Designing a minibinder for Stage V sporulation protein S

A glutamate sits directly after the first methionine of bacterial Stage V sporulation protein S, on a strand that offers a partner both negative charge and backbone hydrogen bonds. Beside it lies a helical surface of small residues, with a lysine at one end and more glutamates at the other. This site is the target for a 94-residue minibinder. All structures and binding effects described here are model predictions, not experimental findings.

Target sequence: MEMLKVSANSNPKSVAGALAAVLREEGSAELQSVGAGAVNQAVKAIAIVRGFVAPNGMDLITIPAFVEIEIGGEERTAIKFIIEQR

Starting binder: GYLLVTPRTTFEGEEIVRSARFDEEEAPGVDTIDFEAEVNGKTYSFRPSIAFSKKKGSDEVSLRAFSVEVFDENGEEVFDELYESTDNVTVIPE

In silico complex, binder last:
Amino acid sequence: MEMLKVSANSNPKSVAGALAAVLREEGSAELQSVGAGAVNQAVKAIAIVRGFVAPNGMDLITIPAFVEIEIGGEERTAIKFIIEQR
Amino acid sequence: GYLLVTPRTTFEGEEIVRSARFDEEEAPGVDTIDFEAEVNGKTYSFRPSIAFSKKKGSDEVSLRAFSVEVFDENGEEVFDELYESTDNVTVIPE
């Protein structure tokens, strides 16, 4: 399973391009986002990627989930997005 | 770790090359530095964006996408390209 980290400063088109490449190769992917700004950029990327992969015949679903991650020795709550084909 | 990433962008008939450092442990696709460059006598602002994926349980990262937004003197976007090929990008681990 391949994962992409997304931040509040991420370019959604770039993330969507990366996401499309992973989906075409692996069939599924994850995005990981910490904080509201990162969540916003992740959701935008997911919306954009539908257009990128539609010519490939892919119809995507997205499953958000809370995860605990460690940053600098501290636990932080993140939201991951599991992206799969329907 | 850090990756030194050197994308090549063709804008207005000119090849623009600027290296940037990318921290593998930070979020993929975060711009390192916006920069200005003069092209055909005009000053533009370039915003590169580079996205990597990481295999879970591994330190291995893969370059997946490179995009460039370019803004004119008035802050208006005049160029927005997404590159699907890694041929335009050199990546060197530091």

In the starting model, the binder's fourth strand and the following loop meet the target's N-terminal segment, while its fifth and sixth strands face the helical surface. Each variant is made from, and compared with, the current lead, initially this starting design. Edits always refer to binder residues.

R64V is strongly disfavored by the calculation. The arginine, on strand 5, forms salt bridges with target E2 and E25 and rests against target A18 and V22, linking the strand and helix of the site. Valine has neither the charge nor the reach, which probably explains why no reliable complex is predicted.

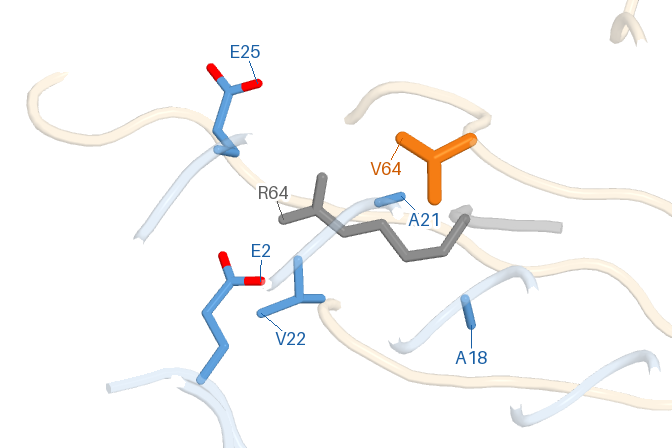
R64V beside target E2, A18, A21, V22 and E25, with the old side chain gray, the new one orange and target residues blue. Only one of the repeated predictions is pictured each time, with dashes for its possible hydrogen bonds; a bond that most other predictions lack is treated as absent in the text.

E26H+A65L is also heavily disfavored, and the binder cannot be placed with confidence. Binder E26, in a loop, only grazes target K5, whereas A65 on strand 5 fits against target G17 and A18. Leucine may be too large for so close an approach, though the two edits are not tested apart.

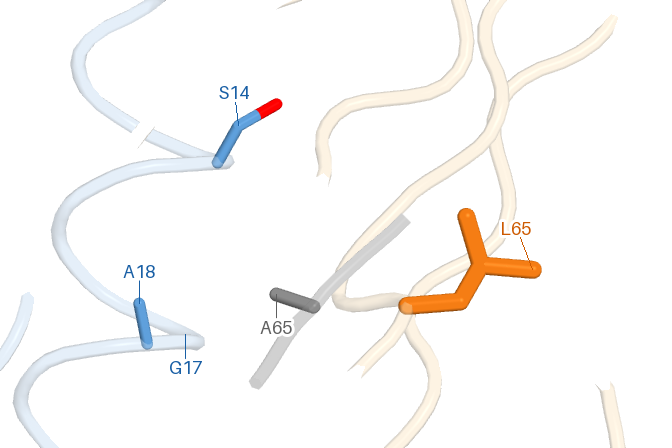
A65L with target S14, G17 and A18.

The calculation disfavors D80K. On strand 6, the aspartate lies against target K13 and forms a salt bridge with it. Lysine would replace that attraction with repulsion, a plausible reason for the lack of a well-defined complex.

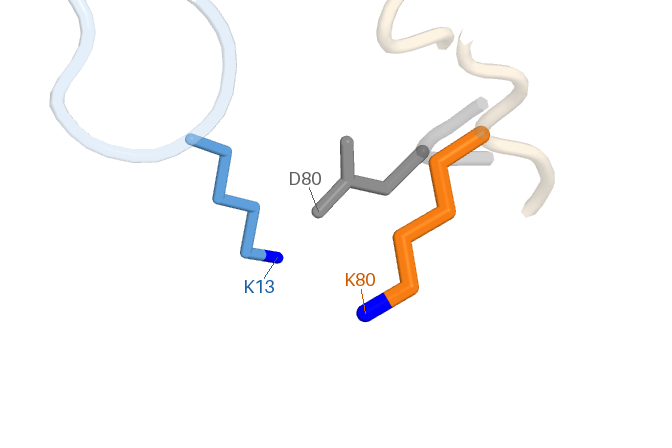
D80K with target K13.

S49L is disfavored by a wide margin. The serine on strand 4 touches target N11, a polar loop residue, and with leucine the binding arrangement becomes uncertain. A bulky hydrocarbon may fit poorly beside the asparagine's amide.

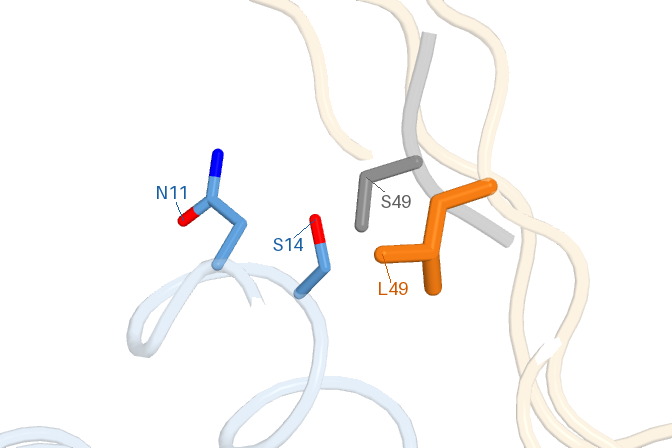
S49L near target N11 and S14.

A27Y+I50K is disfavored. The binder's loop alanine rests on target S7, while its strand 4 isoleucine scarcely reaches target S14. No dependable complex emerges, and either the added ring or the added charge could be responsible.

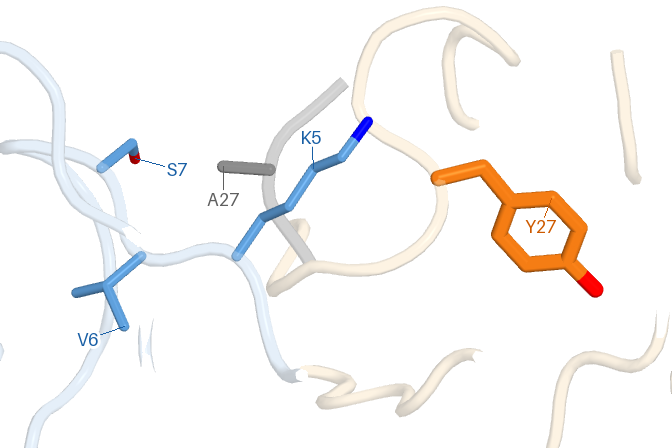
A27Y, laid onto the earlier design's pose, with target K5, V6 and S7.

S67D is likewise disfavored. The strand 5 serine only brushes target N11 and S14, whereas aspartate hydrogen-bonds to the former and sits against the latter. Binder P28 and R64 also gain contact with target M3 and A21, respectively. These gains do not explain the result, although partly removing a carboxylate from water may carry a cost.

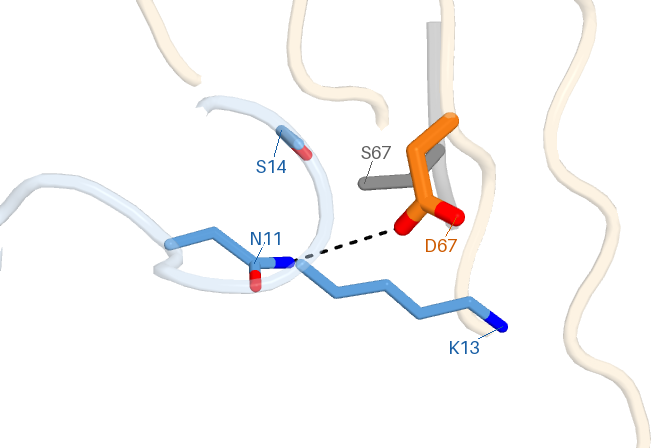
S67D among target N11, K13 and S14.

The calculation disfavors E26K+L82I. The new loop lysine gives up the glutamate's marginal contact with target K5. On strand 6, leucine lies against target G17 and F52; isoleucine keeps the phenylalanine but trades G17 for target K13 and S14. Binder R64 gains target A21, while binder K56 loses its packing against target M1 and E30. Altered branching may disturb the fit, but neither edit is isolated.

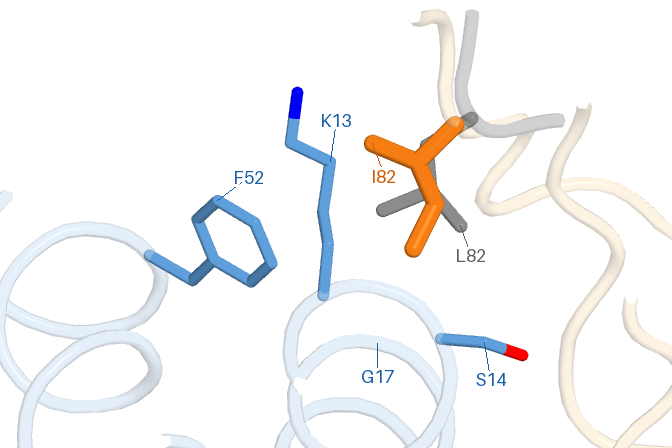
L82I with target K13, S14, G17 and F52.

V30G+R64E is strongly disfavored and yields no trustworthy complex. The strand 3 valine has only glancing contact with target S7 and S10, though glycine could loosen that strand. Glutamate at position 64 would face target E2 and E25 with like charge, so the loss of arginine is again a likely contributor.

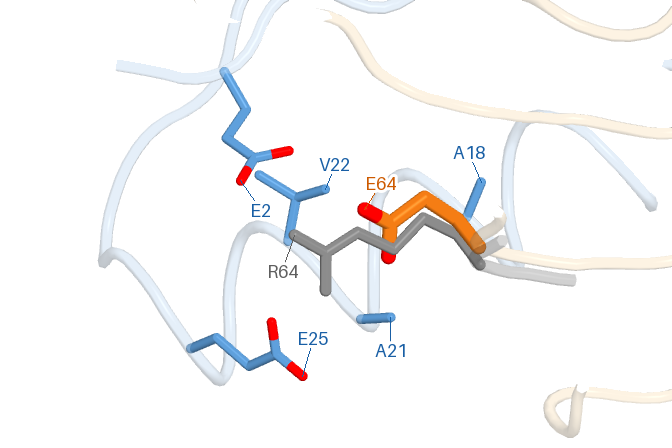
R64E with target E2, A18, A21, V22 and E25.

K54V is strongly favored and becomes the current lead. Both lysine and valine at this strand 4 position make a backbone hydrogen bond with target M3. The gains appear elsewhere, as backbone hydrogen bonds from binder E26 and A27 to target K5 and from binder V30 to target S10. Valine's preference for strands may help seat this particular design, but the local contact does not account for the effect.

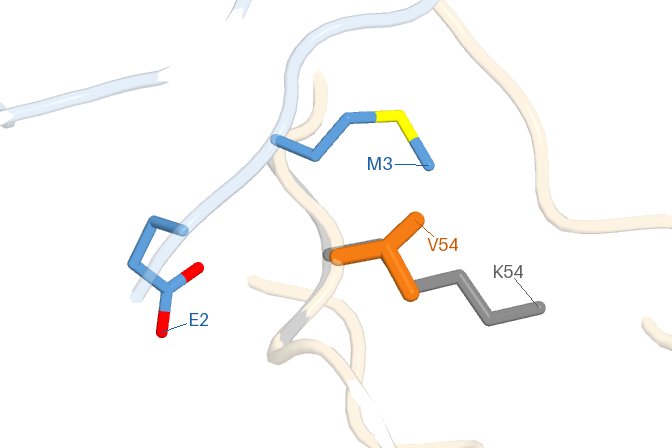
K54V beside target E2 and M3.

The calculation favors D23P+D31N, and both edits join K54V in the current lead. Neither position, on strands 2 and 3 respectively, holds a lasting contact with the target before or after. Binder P28 now packs against target K5, binder R64 reaches target A21, and binder S67 hydrogen-bonds to target S14. Backbone bonds from binder E26, A27 and V30 to target K5 disappear. The benefit is presumably indirect, through a shift in how the sheet sits.

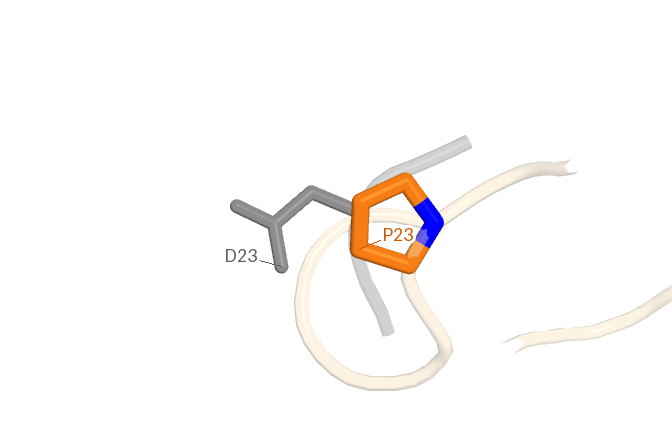
D23P, with no target residue near enough to be drawn.

V54K is neither favored nor disfavored, so the current lead keeps valine. Both residues bond to the backbone of target M3 and pack against it. Valine's earlier advantage therefore seems to depend on the surrounding sequence.

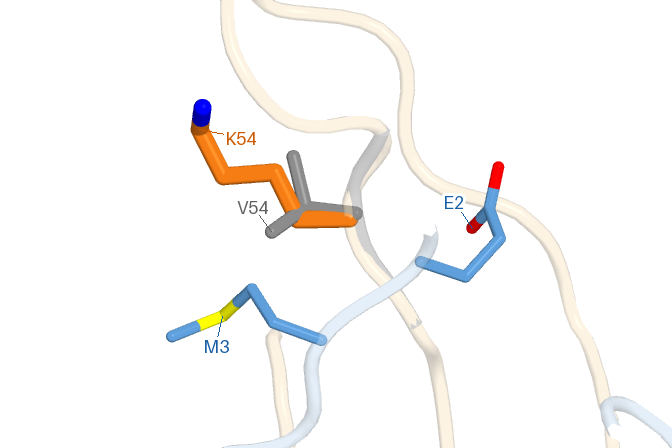
V54K beside target E2 and M3.

V54Y is disfavored. Tyrosine preserves the backbone bond and packing with target M3, but nearby binder K56 no longer packs against target M1 and E30. The ring may displace the adjoining loop in a way that valine and lysine do not.

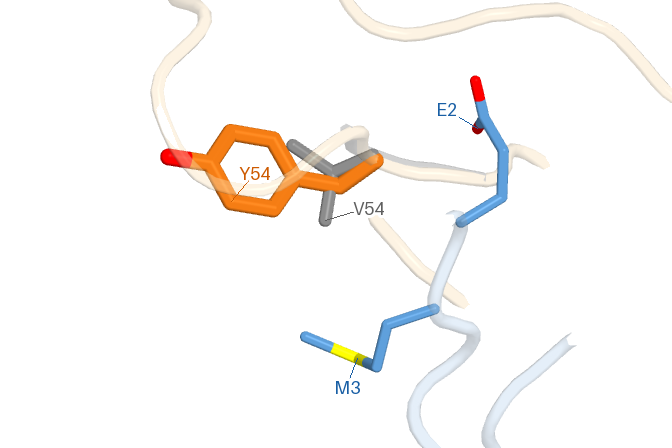
V54Y beside target E2 and M3.

The calculation also disfavors P28E. The loop proline rests against target K5, and glutamate keeps that contact while adding a salt bridge. The contacts alone would suggest a gain; perhaps proline's restraint on the loop is worth more than the ion pair.

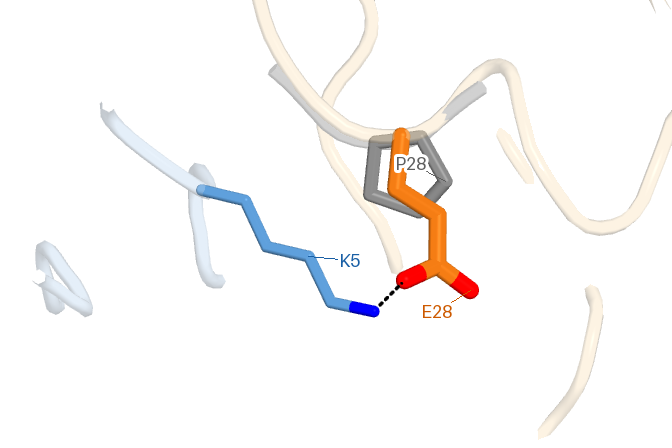
P28E with target K5.

E25I+F52H is strongly disfavored. Binder loop position 25 loses its faint contact with target K5. On strand 4, phenylalanine skims target L4, and histidine skims both M3 and L4. Elsewhere, binder E84 gains a salt bridge with target R24, and binder V30 loses its packing against target S14. Such modest changes hardly explain the penalty, which may arise within the binder's own fold.

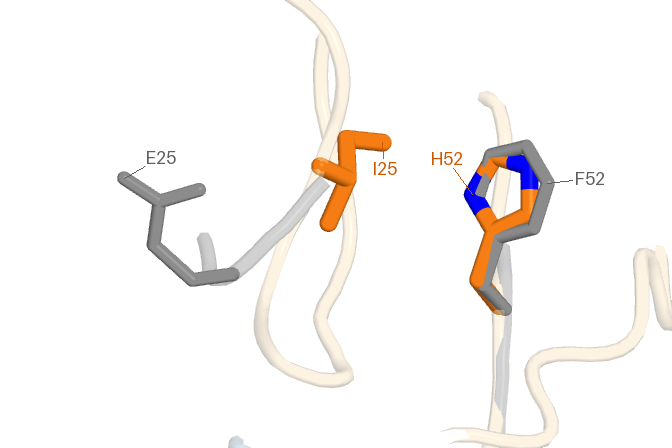
F52H and E25I, with no target residue near enough to be drawn.

F52V+K56R is disfavored by a large margin. Valine at position 52 is only marginally in touch with target M3 and L4. At loop position 56, arginine keeps lysine's backbone bond to target M1, its salt bridge with target E30 and its proximity to the like-charged target K80, but loses the packing against M1 and E30. That loss may matter, as may removal of the binder's phenylalanine, shared with the preceding variant.

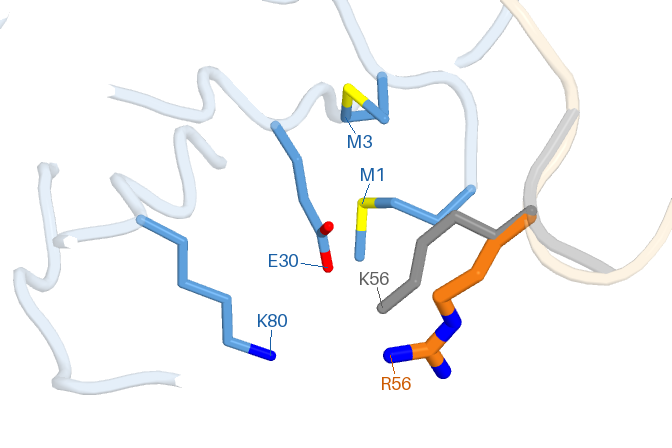
K56R with target M1, M3, E30 and K80.

R47E+A51G+V54K is favored and becomes the current lead. All three edits lie on strand 4. Position 47 has no stable target contact in either form, position 51 goes from grazing target S14 and A18 to grazing only A18, and position 54 keeps its hold on target M3. Binder K56 gains packing with M3 and binder R64 a salt bridge with target E26, while binder P28 and L82 lose packing with target K5 and K13, respectively. Since V54K alone makes no appreciable difference, the benefit probably involves one or both of the other edits.

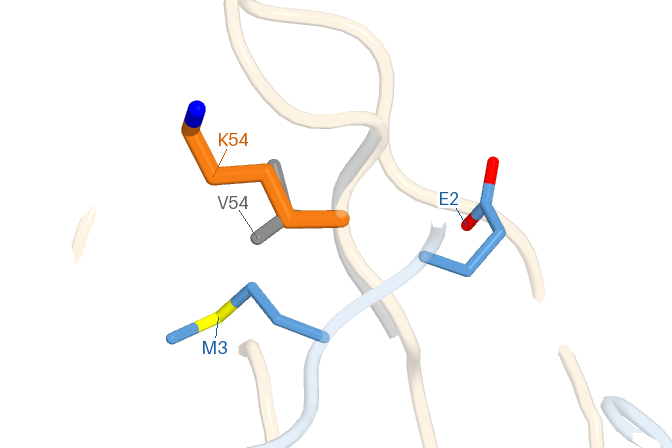
V54K with target E2 and M3.

The calculation strongly disfavors K54R+K55A+R64Y, finding no reliable placement. In the current lead, binder K54 bonds to target M3, and its strand neighbor K55 lightly touches target M1 and E2. Binder R64 pairs with target E2, E25 and E26 while lying across A18, A21 and V22. Tyrosine cannot make those salt bridges, a likely cause, although the other edits may contribute.

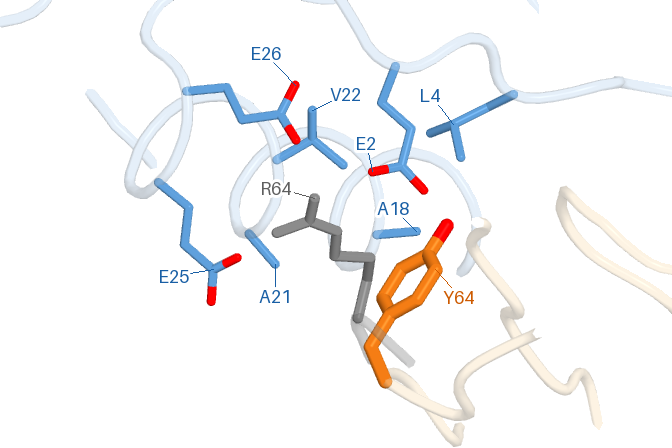
R64Y with target E2, L4, A18, A21, V22, E25 and E26.

E25I+G51Y+K56W is heavily disfavored, again without a convincing complex. Binder E25 and G51 only just reach target K5 and A18, respectively, whereas binder K56 engages target M1, M3 and E30. Tryptophan would forfeit the salt bridge with E30 and tyrosine might crowd the helix, but their effects cannot be separated.

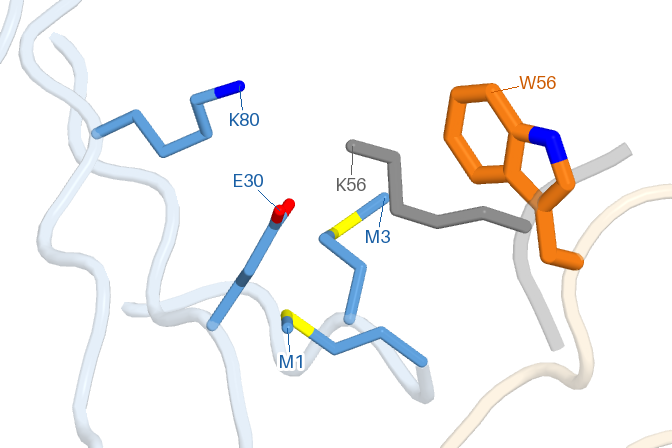
K56W with target M1, M3, E30 and K80.

The best design overall carries D23P+D31N+R47E+A51G, with position 54 back at its original lysine. It is strongly favored over the start, and its interface is predicted with confidence.

Final binder: GYLLVTPRTTFEGEEIVRSARFPEEEAPGVNTIDFEAEVNGKTYSFEPSIGFSKKKGSDEVSLRAFSVEVFDENGEEVFDELYESTDNVTVIPE

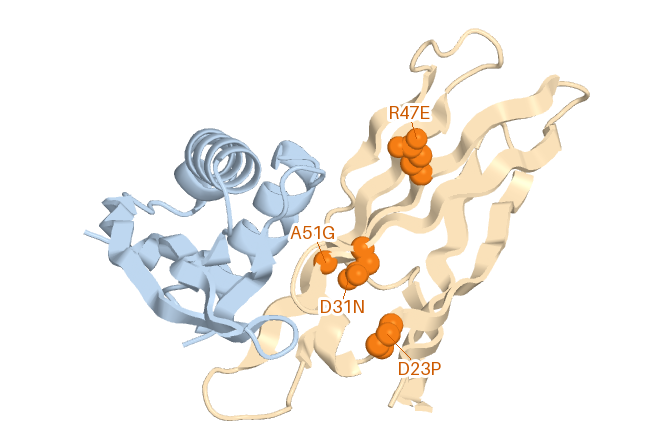
The whole final complex, with the target pale blue, the binder pale orange and side chains that differ from the start as orange spheres.

For this target, the predictions favor a long, positive side chain at binder position 64, where arginine crosses the target helix and meets its glutamates. Along the target's N-terminal segment, the favored design uses S53 to hydrogen-bond with target E2, the backbone of position 54 to hold target M3, and K56 to engage target M1 and E30. Position 54 accepts lysine or valine better than tyrosine.

Around the helical surface, the predictions favor small binder residues at 49, 51, 65 and 67, and aspartate at 80 opposite target K13. Binder V30 against target S14 and V15, binder L82 against target G17 and F52, and a hydrogen bond from binder E69 to target N11 complete the interface. The binder's P28 appears worth keeping, as does its F52, though the latter is changed only alongside other edits. The calculations argue against reversing paired charges, adding bulk where the surfaces approach closely, and assuming that an extra hydrogen bond or salt bridge will improve predicted binding.